# Mutating a minibinder against a cyanobacterial nucleotidyltransferase

The target is a putative nucleotidyltransferase from Cyanophyceae, possibly one domain of the full protein: MAIQKLPLNRELPIELPPAKMAEFCQRWKVEEFYLFGSVLREDFRPDSDIDVMVKFKPNAGWGLLEIVRMKRELETWLERPVDLITKKAIEQSPNWIRQQEILETAQMIYVAG

The starting binder is a three-helix miniprotein of 64 residues: SVEEYREIIERMFYGGNLEELEEQKRRLERQLENDGDLDEEEREIARFLVRALKEMIRELERRQ

A model of the two together, with the target as the first chain:
Amino acid sequence: MAIQKLPLNRELPIELPPAKMAEFCQRWKVEEFYLFGSVLREDFRPDSDIDVMVKFKPNAGWGLLEIVRMKRELETWLERPVDLITKKAIEQSPNWIRQQEILETAQMIYVAG
Amino acid sequence: SVEEYREIIERMFYGGNLEELEEQKRRLERQLENDGDLDEEEREIARFLVRALKEMIRELERRQ
């Protein structure tokens, strides 16, 4: 039996239309797109940053300037600051407690089919 | 600021090795040398990224 993803108990406070998410993730070669942090909790404020974790497809080949462009596009879309981090960076973090908390609580918004 | 761009680098390559950081720096330097590919805002961003990478590379070299 496959392990089920934990359900989110409340609606997200931001709008993420599936068609726009799919277009964005396909263009940026994103394999998996997650939200984590305060956007998933009741303490999220209108001026809160959006915490995003992404896993890129193996052949994405993005450099740092492209990551900055991607981050800025997300900020324009979501109309607030975005903290973009790769899943690889989270998995390699020596802060074991933060790593485990993020990976256990992140909500997957998109996965490539 | 350089510190802000350092954070971006760490979020992409946390724990990155010397070879990865040097490859990213060379890529940015090539992009800066191409006169038609970047606008002025992107050129400034690239310059700050290069400065942050140089600092991170120097730190890794000292720890070896």
């Amino acid at each position: 039996m496959a392990i089920q993803k934990l359900p989110l108990n409340r609606e997200l406070p931001i709008e993420l239309p599936p068609a726009k998410m799919a277009e964005f993730c396909q263009r940026w070669k994103v394999e998996e797109f997650y939200l984590f942090g305060s956007v998933l909790r009741e303490d999220f404020r209108p001026d809160s940053d959006i915490d995003v974790m992404v896993k890129f497809k193996p052949n994405a080949g993005w450099g740092l300037l492209e990551i900055v462009r991607m981050k800025r596009e997300l900020e324009t879309w979501l109309e607030r600051p975005v903290d973009l981090i790769t899943k690889k960076a989270i998995e390699q973090s020596p802060n074991w407690i933060r790593q485990q908390e993020i990976l256990e609580t992140a909500q997957m918004i998109y996965v490539a089919g | 600021s350089v510190e802000e761009y350092r954070e971006i680098i760490e979020r992409m390559f946390y724990g990155g090795n010397l070879e990865e950081l040097e490859e990213q720096k060379r890529r940015l330097e090539r992009q800066l040398e191409n006169d038609g590919d970047l606008d002025e805002e992107e050129r400034e961003i690239a310059r700050f990224l290069v400065r942050a990478l140089k600092e991170m590379i120097r730190e890794l070299e000292r720890r070896q």

The site on the target centers on a helix bearing hydrophobic Leu64, Leu65, Ile67 and Val68, bordered by charged Glu66, Arg69, Lys71 and Arg72. Nearby lie the Gly61–Gly63 loop, the Asp83–Thr86 strand and a helix carrying Lys88, Ala89 and Gln92.

All structures and outcomes here are computed, not measured. Each mutant is built on and compared with the baseline, the best design so far.

## 1. Gln24→Glu/Arg27→Ser/Leu28→Tyr

On the binder's second helix, Gln24 hydrogen-bonds to the backbone of target Leu64, and Leu28 grazes Leu64 and Leu65. Arg27 bonds to the target's Gly61 backbone, rests on Gly63 and pairs with Glu66.

The mutant ranks far worse. Tyr28 bonds to the target's backbone at Leu64 and Leu65, but Glu24 loses its hydrogen bond, Ser27 has no steady partner, and binder Arg11 loses its bonds to target Thr86. These polar losses may outweigh the gain, though no single mutation can be blamed.

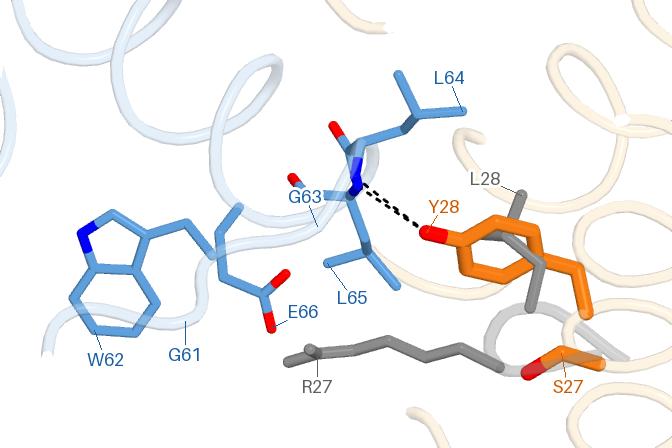
Leu28→Tyr and Arg27→Ser beside target Gly61 to Glu66, with old side chains gray, new ones orange and target residues blue. In every panel, a dashed line is a polar contact in that particular model; a bond that most other predictions lack is treated as absent in the text.

## 2. Arg11→Met/Leu28→Met/Leu49→Ile

Binder Arg11, on the first helix, lies along the target strand, forming a salt bridge with Asp83 and bonding through its backbone to Thr86. Leu28 is at the fringe of the target's leucines, and Leu49, on the third helix, touches Leu64.

Predicted affinity is much lower. Met28 settles against target Leu64 and Leu65, and Ile49 keeps Leu64, but Met11 retains only a contact with Ile85. A loosened hold on the strand is a plausible cause, although the three effects cannot be separated.

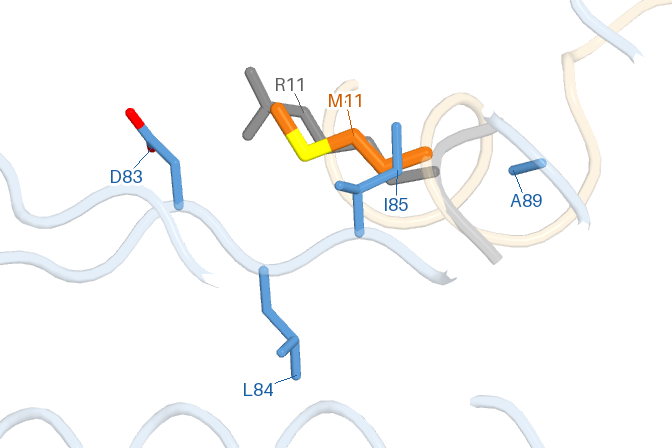
Arg11→Met with target Asp83, Leu84, Ile85 and Ala89.

## 3. Leu49→Phe

Binder Leu49 faces the hydrophobic side of the target helix, where it contacts only Leu64.

Phenylalanine is predicted to stabilize the complex, and the mutant becomes the baseline. The ring spans target Leu64 and Val68, while binder Leu28 and Ile45 now meet Leu65. Fuller coverage of this nonpolar patch probably explains the gain, even though binder Ile8 slips off Val68 and Arg11 draws away from Asp83 and Leu84.

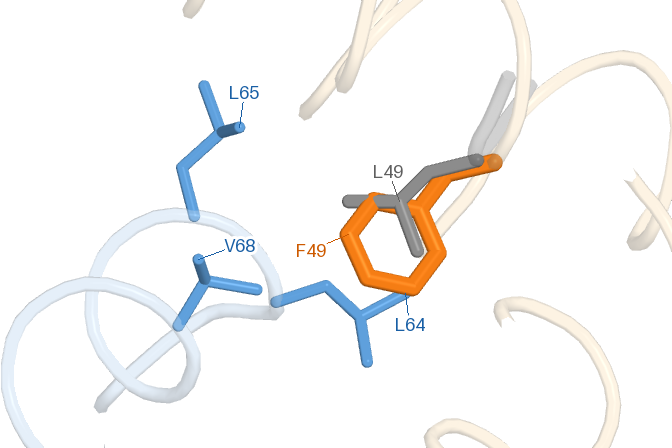
Leu49→Phe with target Leu64, Leu65 and Val68.

## 4. Ile8→Phe

In the new baseline, Ile8 on the binder's first helix has no steady contact with the target.

This mutant is more likely to bind, by the model, and Phe8 is carried forward. It reaches target Leu64, Ile67, Val68 and Lys71, and binder Gln24 recovers a bond to the Leu64 backbone. The larger ring seems to fill space that isoleucine leaves empty, burying more of the hydrophobic helix face.

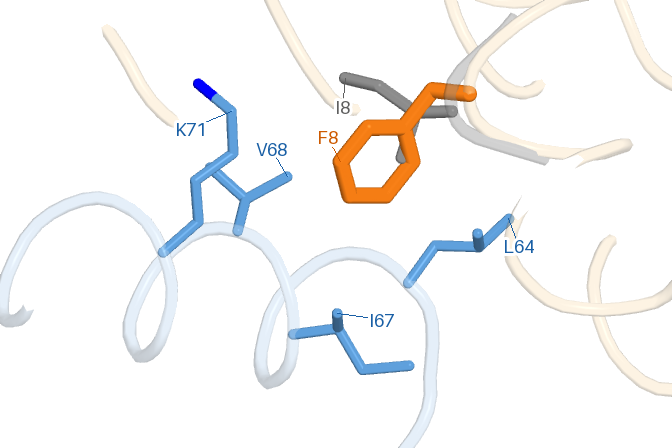
Ile8→Phe with target Leu64, Ile67, Val68 and Lys71.

## 5. Gln31→Arg

Gln31, on the binder's second helix, hydrogen-bonds to target Glu66.

The ranking hardly moves, so glutamine stays. Arg31 forms a salt bridge with Glu66, but binder Arg27 loses its own, and the new positive charge sits near target Arg69. One ion pair appears simply to replace another.

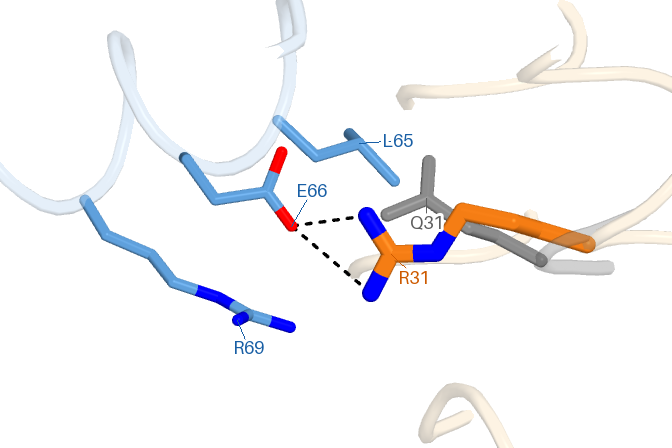
Gln31→Arg with target Leu65, Glu66 and Arg69.

## 6. Phe8→Met/Gln24→Asn/Glu42→Asp

Binder Phe8 covers the target's hydrophobic helix face, Gln24 bonds to the Leu64 backbone, and Glu42, on the third helix, pairs with Arg69.

Together the mutations are predicted to destabilize the complex, and all are dropped. Met8 only brushes target Val68, and the shorter Asn24 loses the hydrogen bond. Asp42 pairs with both Arg69 and Arg72, apparently without making up the difference. Losing the ring is a likely contributor, given mutant 4, but its share is uncertain.

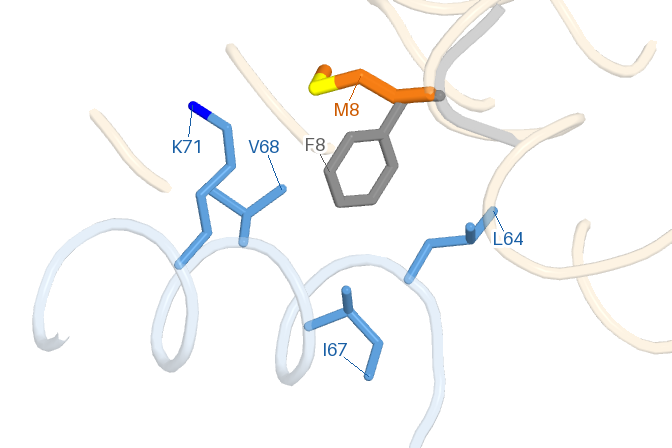
Phe8→Met with target Leu64, Ile67, Val68 and Lys71.

## 7. Arg11→Lys

Binder Arg11 now leans on target Ile85 and uses its backbone to bond with Thr86.

Lysine is predicted to be tolerated, with no clear benefit, and the baseline stands. It keeps those contacts and adds a salt bridge to target Asp83. Exposed ion pairs often contribute little, because water already accommodates both charges well.

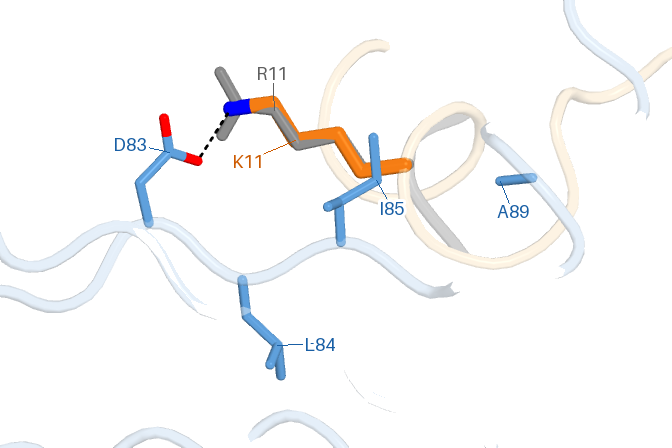
Arg11→Lys with target Asp83, Leu84, Ile85 and Ala89.

## 8. Leu18→Ile

Leu18 sits early in the binder's second helix and has no lasting contact with the target.

Predicted affinity is essentially unchanged, and leucine remains. Ile18 is also clear of the interface, so this conservative swap has little opportunity to affect it.

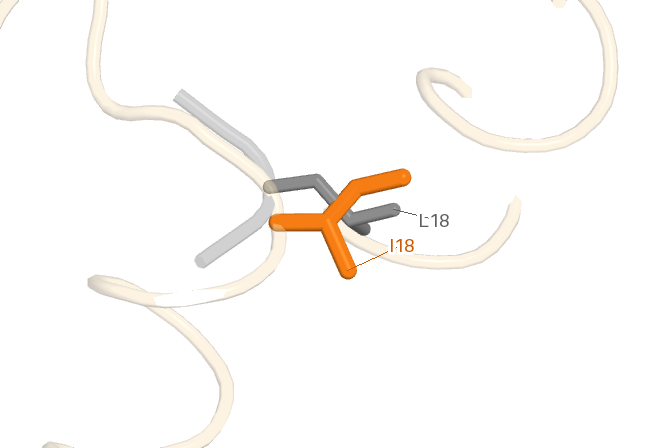
Leu18→Ile, with no target residue near enough to draw.

## 9. Glu41→Asp

Glu41, on the binder's third helix, forms a salt bridge with target Arg72.

The mutant ranks level with the baseline and is not adopted. Asp41 makes the same bridge, suggesting that the long, flexible arginine can meet an acid of either length.

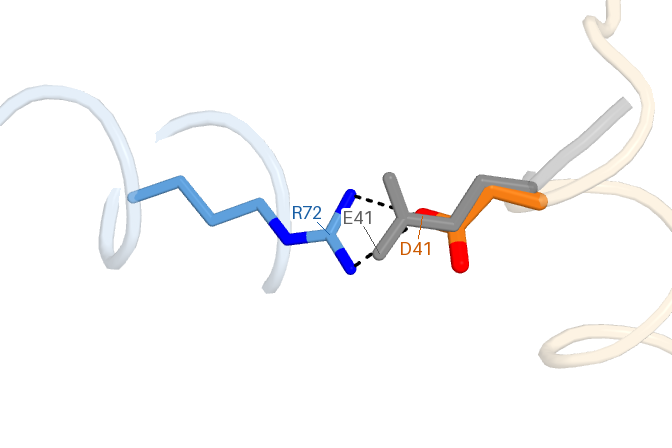
Glu41→Asp with target Arg72.

## 10. Arg11→Asn

This mutation removes the charge from binder Arg11, which touches target Ile85 and bonds to Thr86.

By the model, binding is about as likely as before, and arginine is retained. Asn11 preserves the Ile85 contact and the bonds to Thr86. As with lysine, the backbone stays in place, which suggests that its position matters more than the side chain's charge.

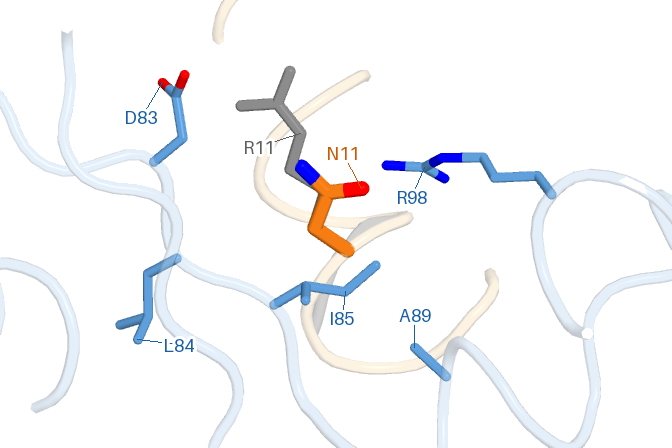
Arg11→Asn with target Asp83, Leu84, Ile85, Ala89 and Arg98.

## 11. Phe49→Met

The ring of binder Phe49 lies against target Leu64 and Val68.

Methionine is predicted to be damaging, so Phe49 stays. Met49 touches both residues and Leu65 as well, but binder Leu28 and Ala46 lose hold of Leu65. A broad, rigid ring may support the surrounding packing better than a flexible chain, consistent with its earlier advantage over leucine.

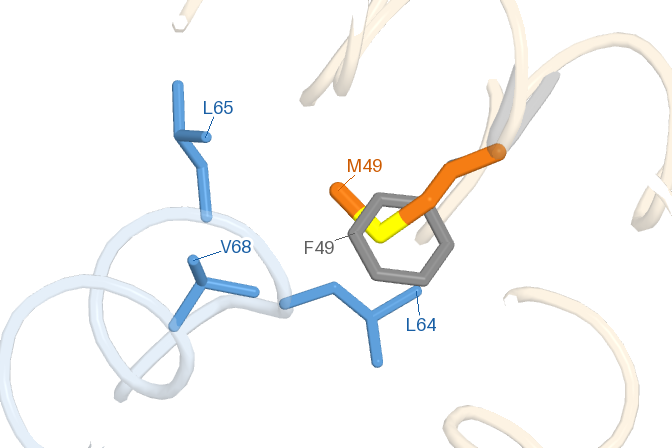
Phe49→Met with target Leu64, Leu65 and Val68.

## 12. Arg11→Phe/Arg27→Phe/Ala46→Arg

Binder Arg11 holds the target strand at Ile85 and Thr86, while Arg27 engages Gly61, Gly63 and Glu66. The small Ala46, on the third helix, sits against target Leu65.

This mutant is far less likely to bind, by the model, and is discarded. It cannot be placed reliably on the target, so there are no new contacts to interpret. Phe27 could not reproduce arginine's polar bonds, and Arg46 would bring bulk and charge to a leucine, but these explanations are conjecture.

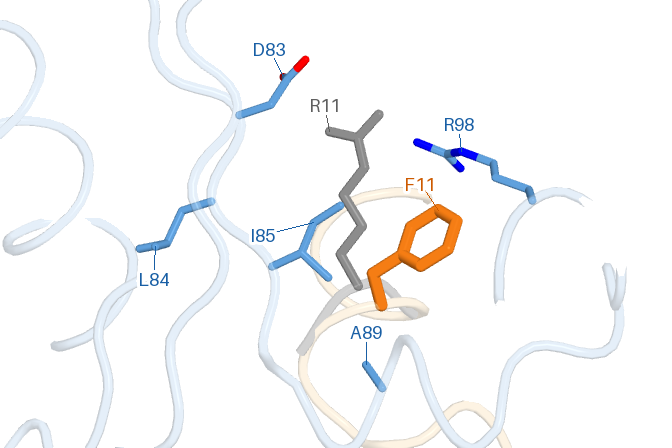
Arg11→Phe with target Asp83, Leu84, Ile85, Ala89 and Arg98.

## 13. Met12→Arg

Met12, on the binder's first helix, nestles between the target's helix and strand, touching Leu64, Ile67, Leu84, Ile85 and Thr86. Its backbone also bonds to Thr86.

The substitution is predicted to destabilize the complex severely, and methionine is kept. Arg12 bonds to the backbone of target Leu84 but gives up Leu64, Ile85 and the Thr86 hydrogen bond. The likely problem is a charge pushed into a largely hydrophobic pocket, where it must shed water with little compensation.

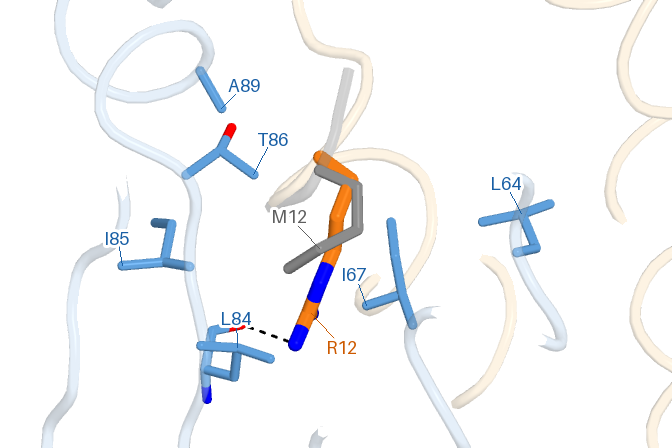
Met12→Arg with target Leu64, Ile67, Leu84, Ile85, Thr86 and Ala89.

## 14. Glu4→Pro/Arg11→Lys/Tyr14→Gly

Glu4, near the start of the binder's first helix, has no steady target partner, and Arg11 lies against the target strand. Tyr14, in the following loop, rests on target Ala89, Gln92, Ser93 and Pro94.

The combination is predicted to be advantageous and becomes the baseline. Lys11 pairs with target Asp83, and binder Phe13 gains Ile67, while Pro4 stays off the target and Gly14 only skims Ala89 and Gln92. These contacts do not readily explain the gain. Since Lys11 alone was neutral, the other mutations probably play a part, perhaps by adjusting the binder's backbone.

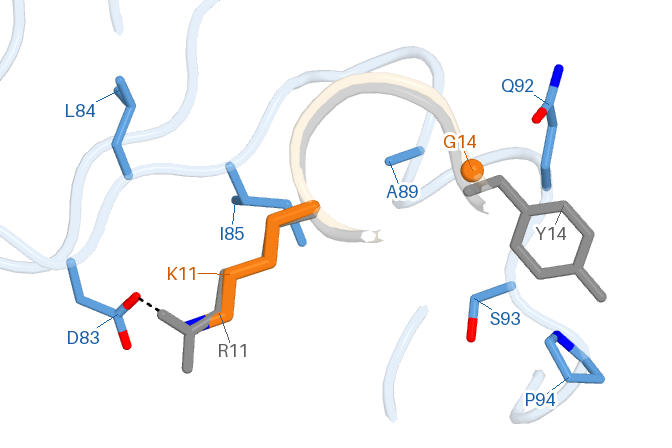
Arg11→Lys and Tyr14→Gly with target Asp83 to Ile85, Ala89 and Gln92 to Pro94.

## 15. Glu20→Asp

Glu20, on the binder's second helix, pairs with target Lys88.

No real change in predicted affinity follows, and the baseline keeps glutamate. Asp20 maintains the salt bridge, so side-chain length seems unimportant for reaching this lysine.

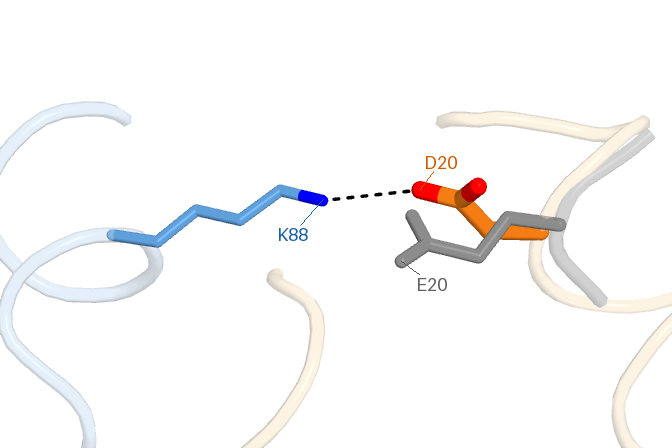
Glu20→Asp with target Lys88.

## 16. Phe13→Tyr

Phe13, at the end of the binder's first helix, contacts target Leu64 and Ile67.

Tyrosine ranks about the same and is not taken forward. It adds a hydrogen bond to the backbone of target Trp62 but leaves Ile67, and binder Gln24 loses its bond to Leu64. The gain and the losses may roughly cancel.

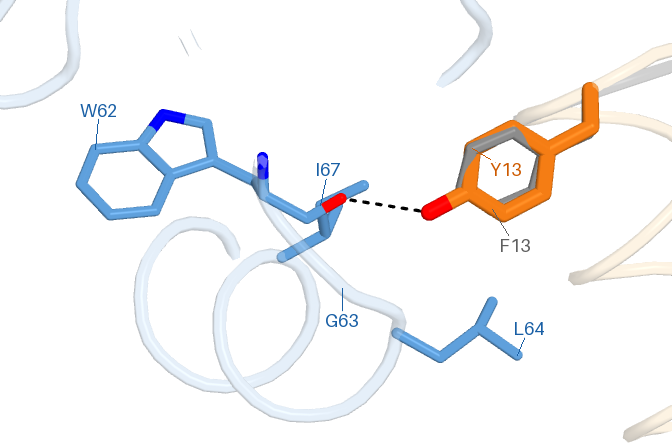
Phe13→Tyr with target Trp62, Gly63, Leu64 and Ile67.

## 17. Glu42→Met

Binder Glu42 forms a salt bridge with target Arg69, beside the hydrophobic patch.

The change is predicted to be neutral, leaving the baseline as it is. Met42 trades the bridge for packing against target Leu65, Val68 and Arg69, while binder Ile45 loses Leu65. This border position apparently accepts either chemistry.

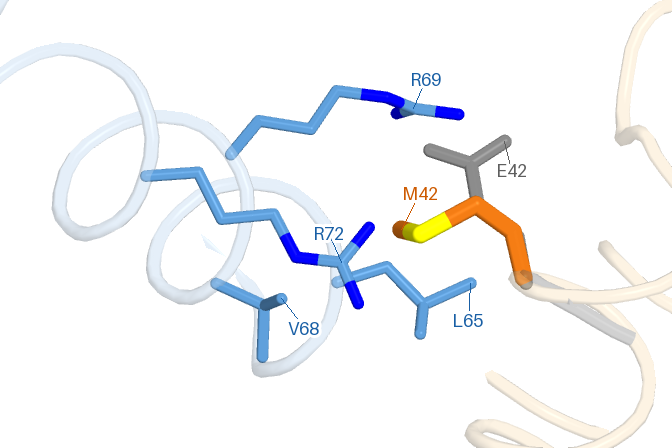
Glu42→Met with target Leu65, Val68, Arg69 and Arg72.

## 18. Glu10→Lys

Glu10, on the binder's first helix, has only a glancing contact with target Ala89.

Reversing its charge is predicted to be tolerated but brings no advantage, so Glu10 remains. Lys10 is just as peripheral, and the lack of a charged target partner probably explains the indifference.

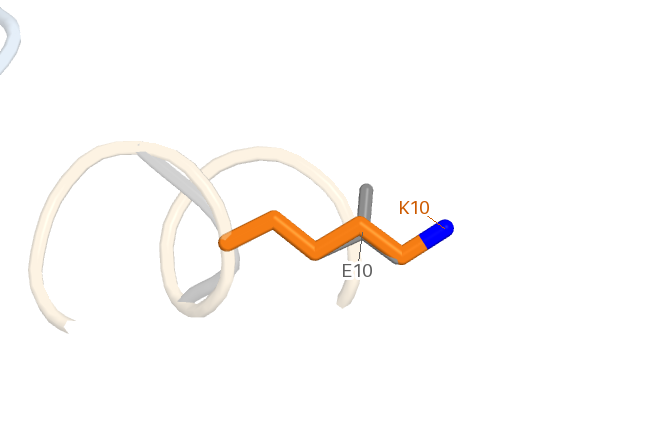
Glu10→Lys, with no target residue close enough to appear.

## The final design

The best design is mutant 14, which differs from the start by Glu4→Pro/Ile8→Phe/Arg11→Lys/Tyr14→Gly/Leu49→Phe. It ranks far better than the starting binder and has a confidently predicted interface.

Final sequence: SVEPYREFIEKMFGGGNLEELEEQKRRLERQLENDGDLDEEEREIARFFVRALKEMIRELERRQ

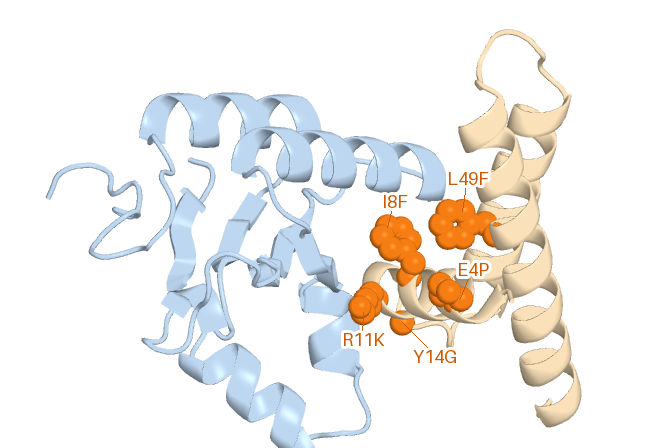
The whole final complex, with the target pale blue, the binder pale orange and side chains that differ from the start as orange spheres.

## What this target wants from a binder

The predictions favor close hydrophobic coverage of target Leu64, Leu65, Ile67 and Val68. Phenylalanines at binder positions 8 and 49 each improve the ranking when introduced alone, and Ile9, Phe13, Leu28, Leu38, Ile45 and Ala46 complete the surface. Binder Met12 links this patch to the target strand, where its nonpolar side chain is strongly preferred to arginine.

Around that core, the better-ranked designs keep backbone bonds from binder positions 11 and 12 to target Thr86, with arginine, lysine or asparagine all acceptable at 11. They also retain Gln24 and Arg27 against the target's Gly61–Glu66 stretch, though these were only replaced alongside other mutations. Binder Pro4 and Gly14 are favored as part of a combination, with their separate roles unknown.

The rim is more forgiving. Either acid suits binder positions 20 and 41, facing target Lys88 and Arg72, and position 42 accepts glutamate or methionine. Added salt bridges alone bring no predicted gain. The predictions argue for avoiding a positive charge at position 12, smaller or more flexible replacements for the rings at 8 and 49, and combinations that break the hydrogen bonds to the target's strand and loop.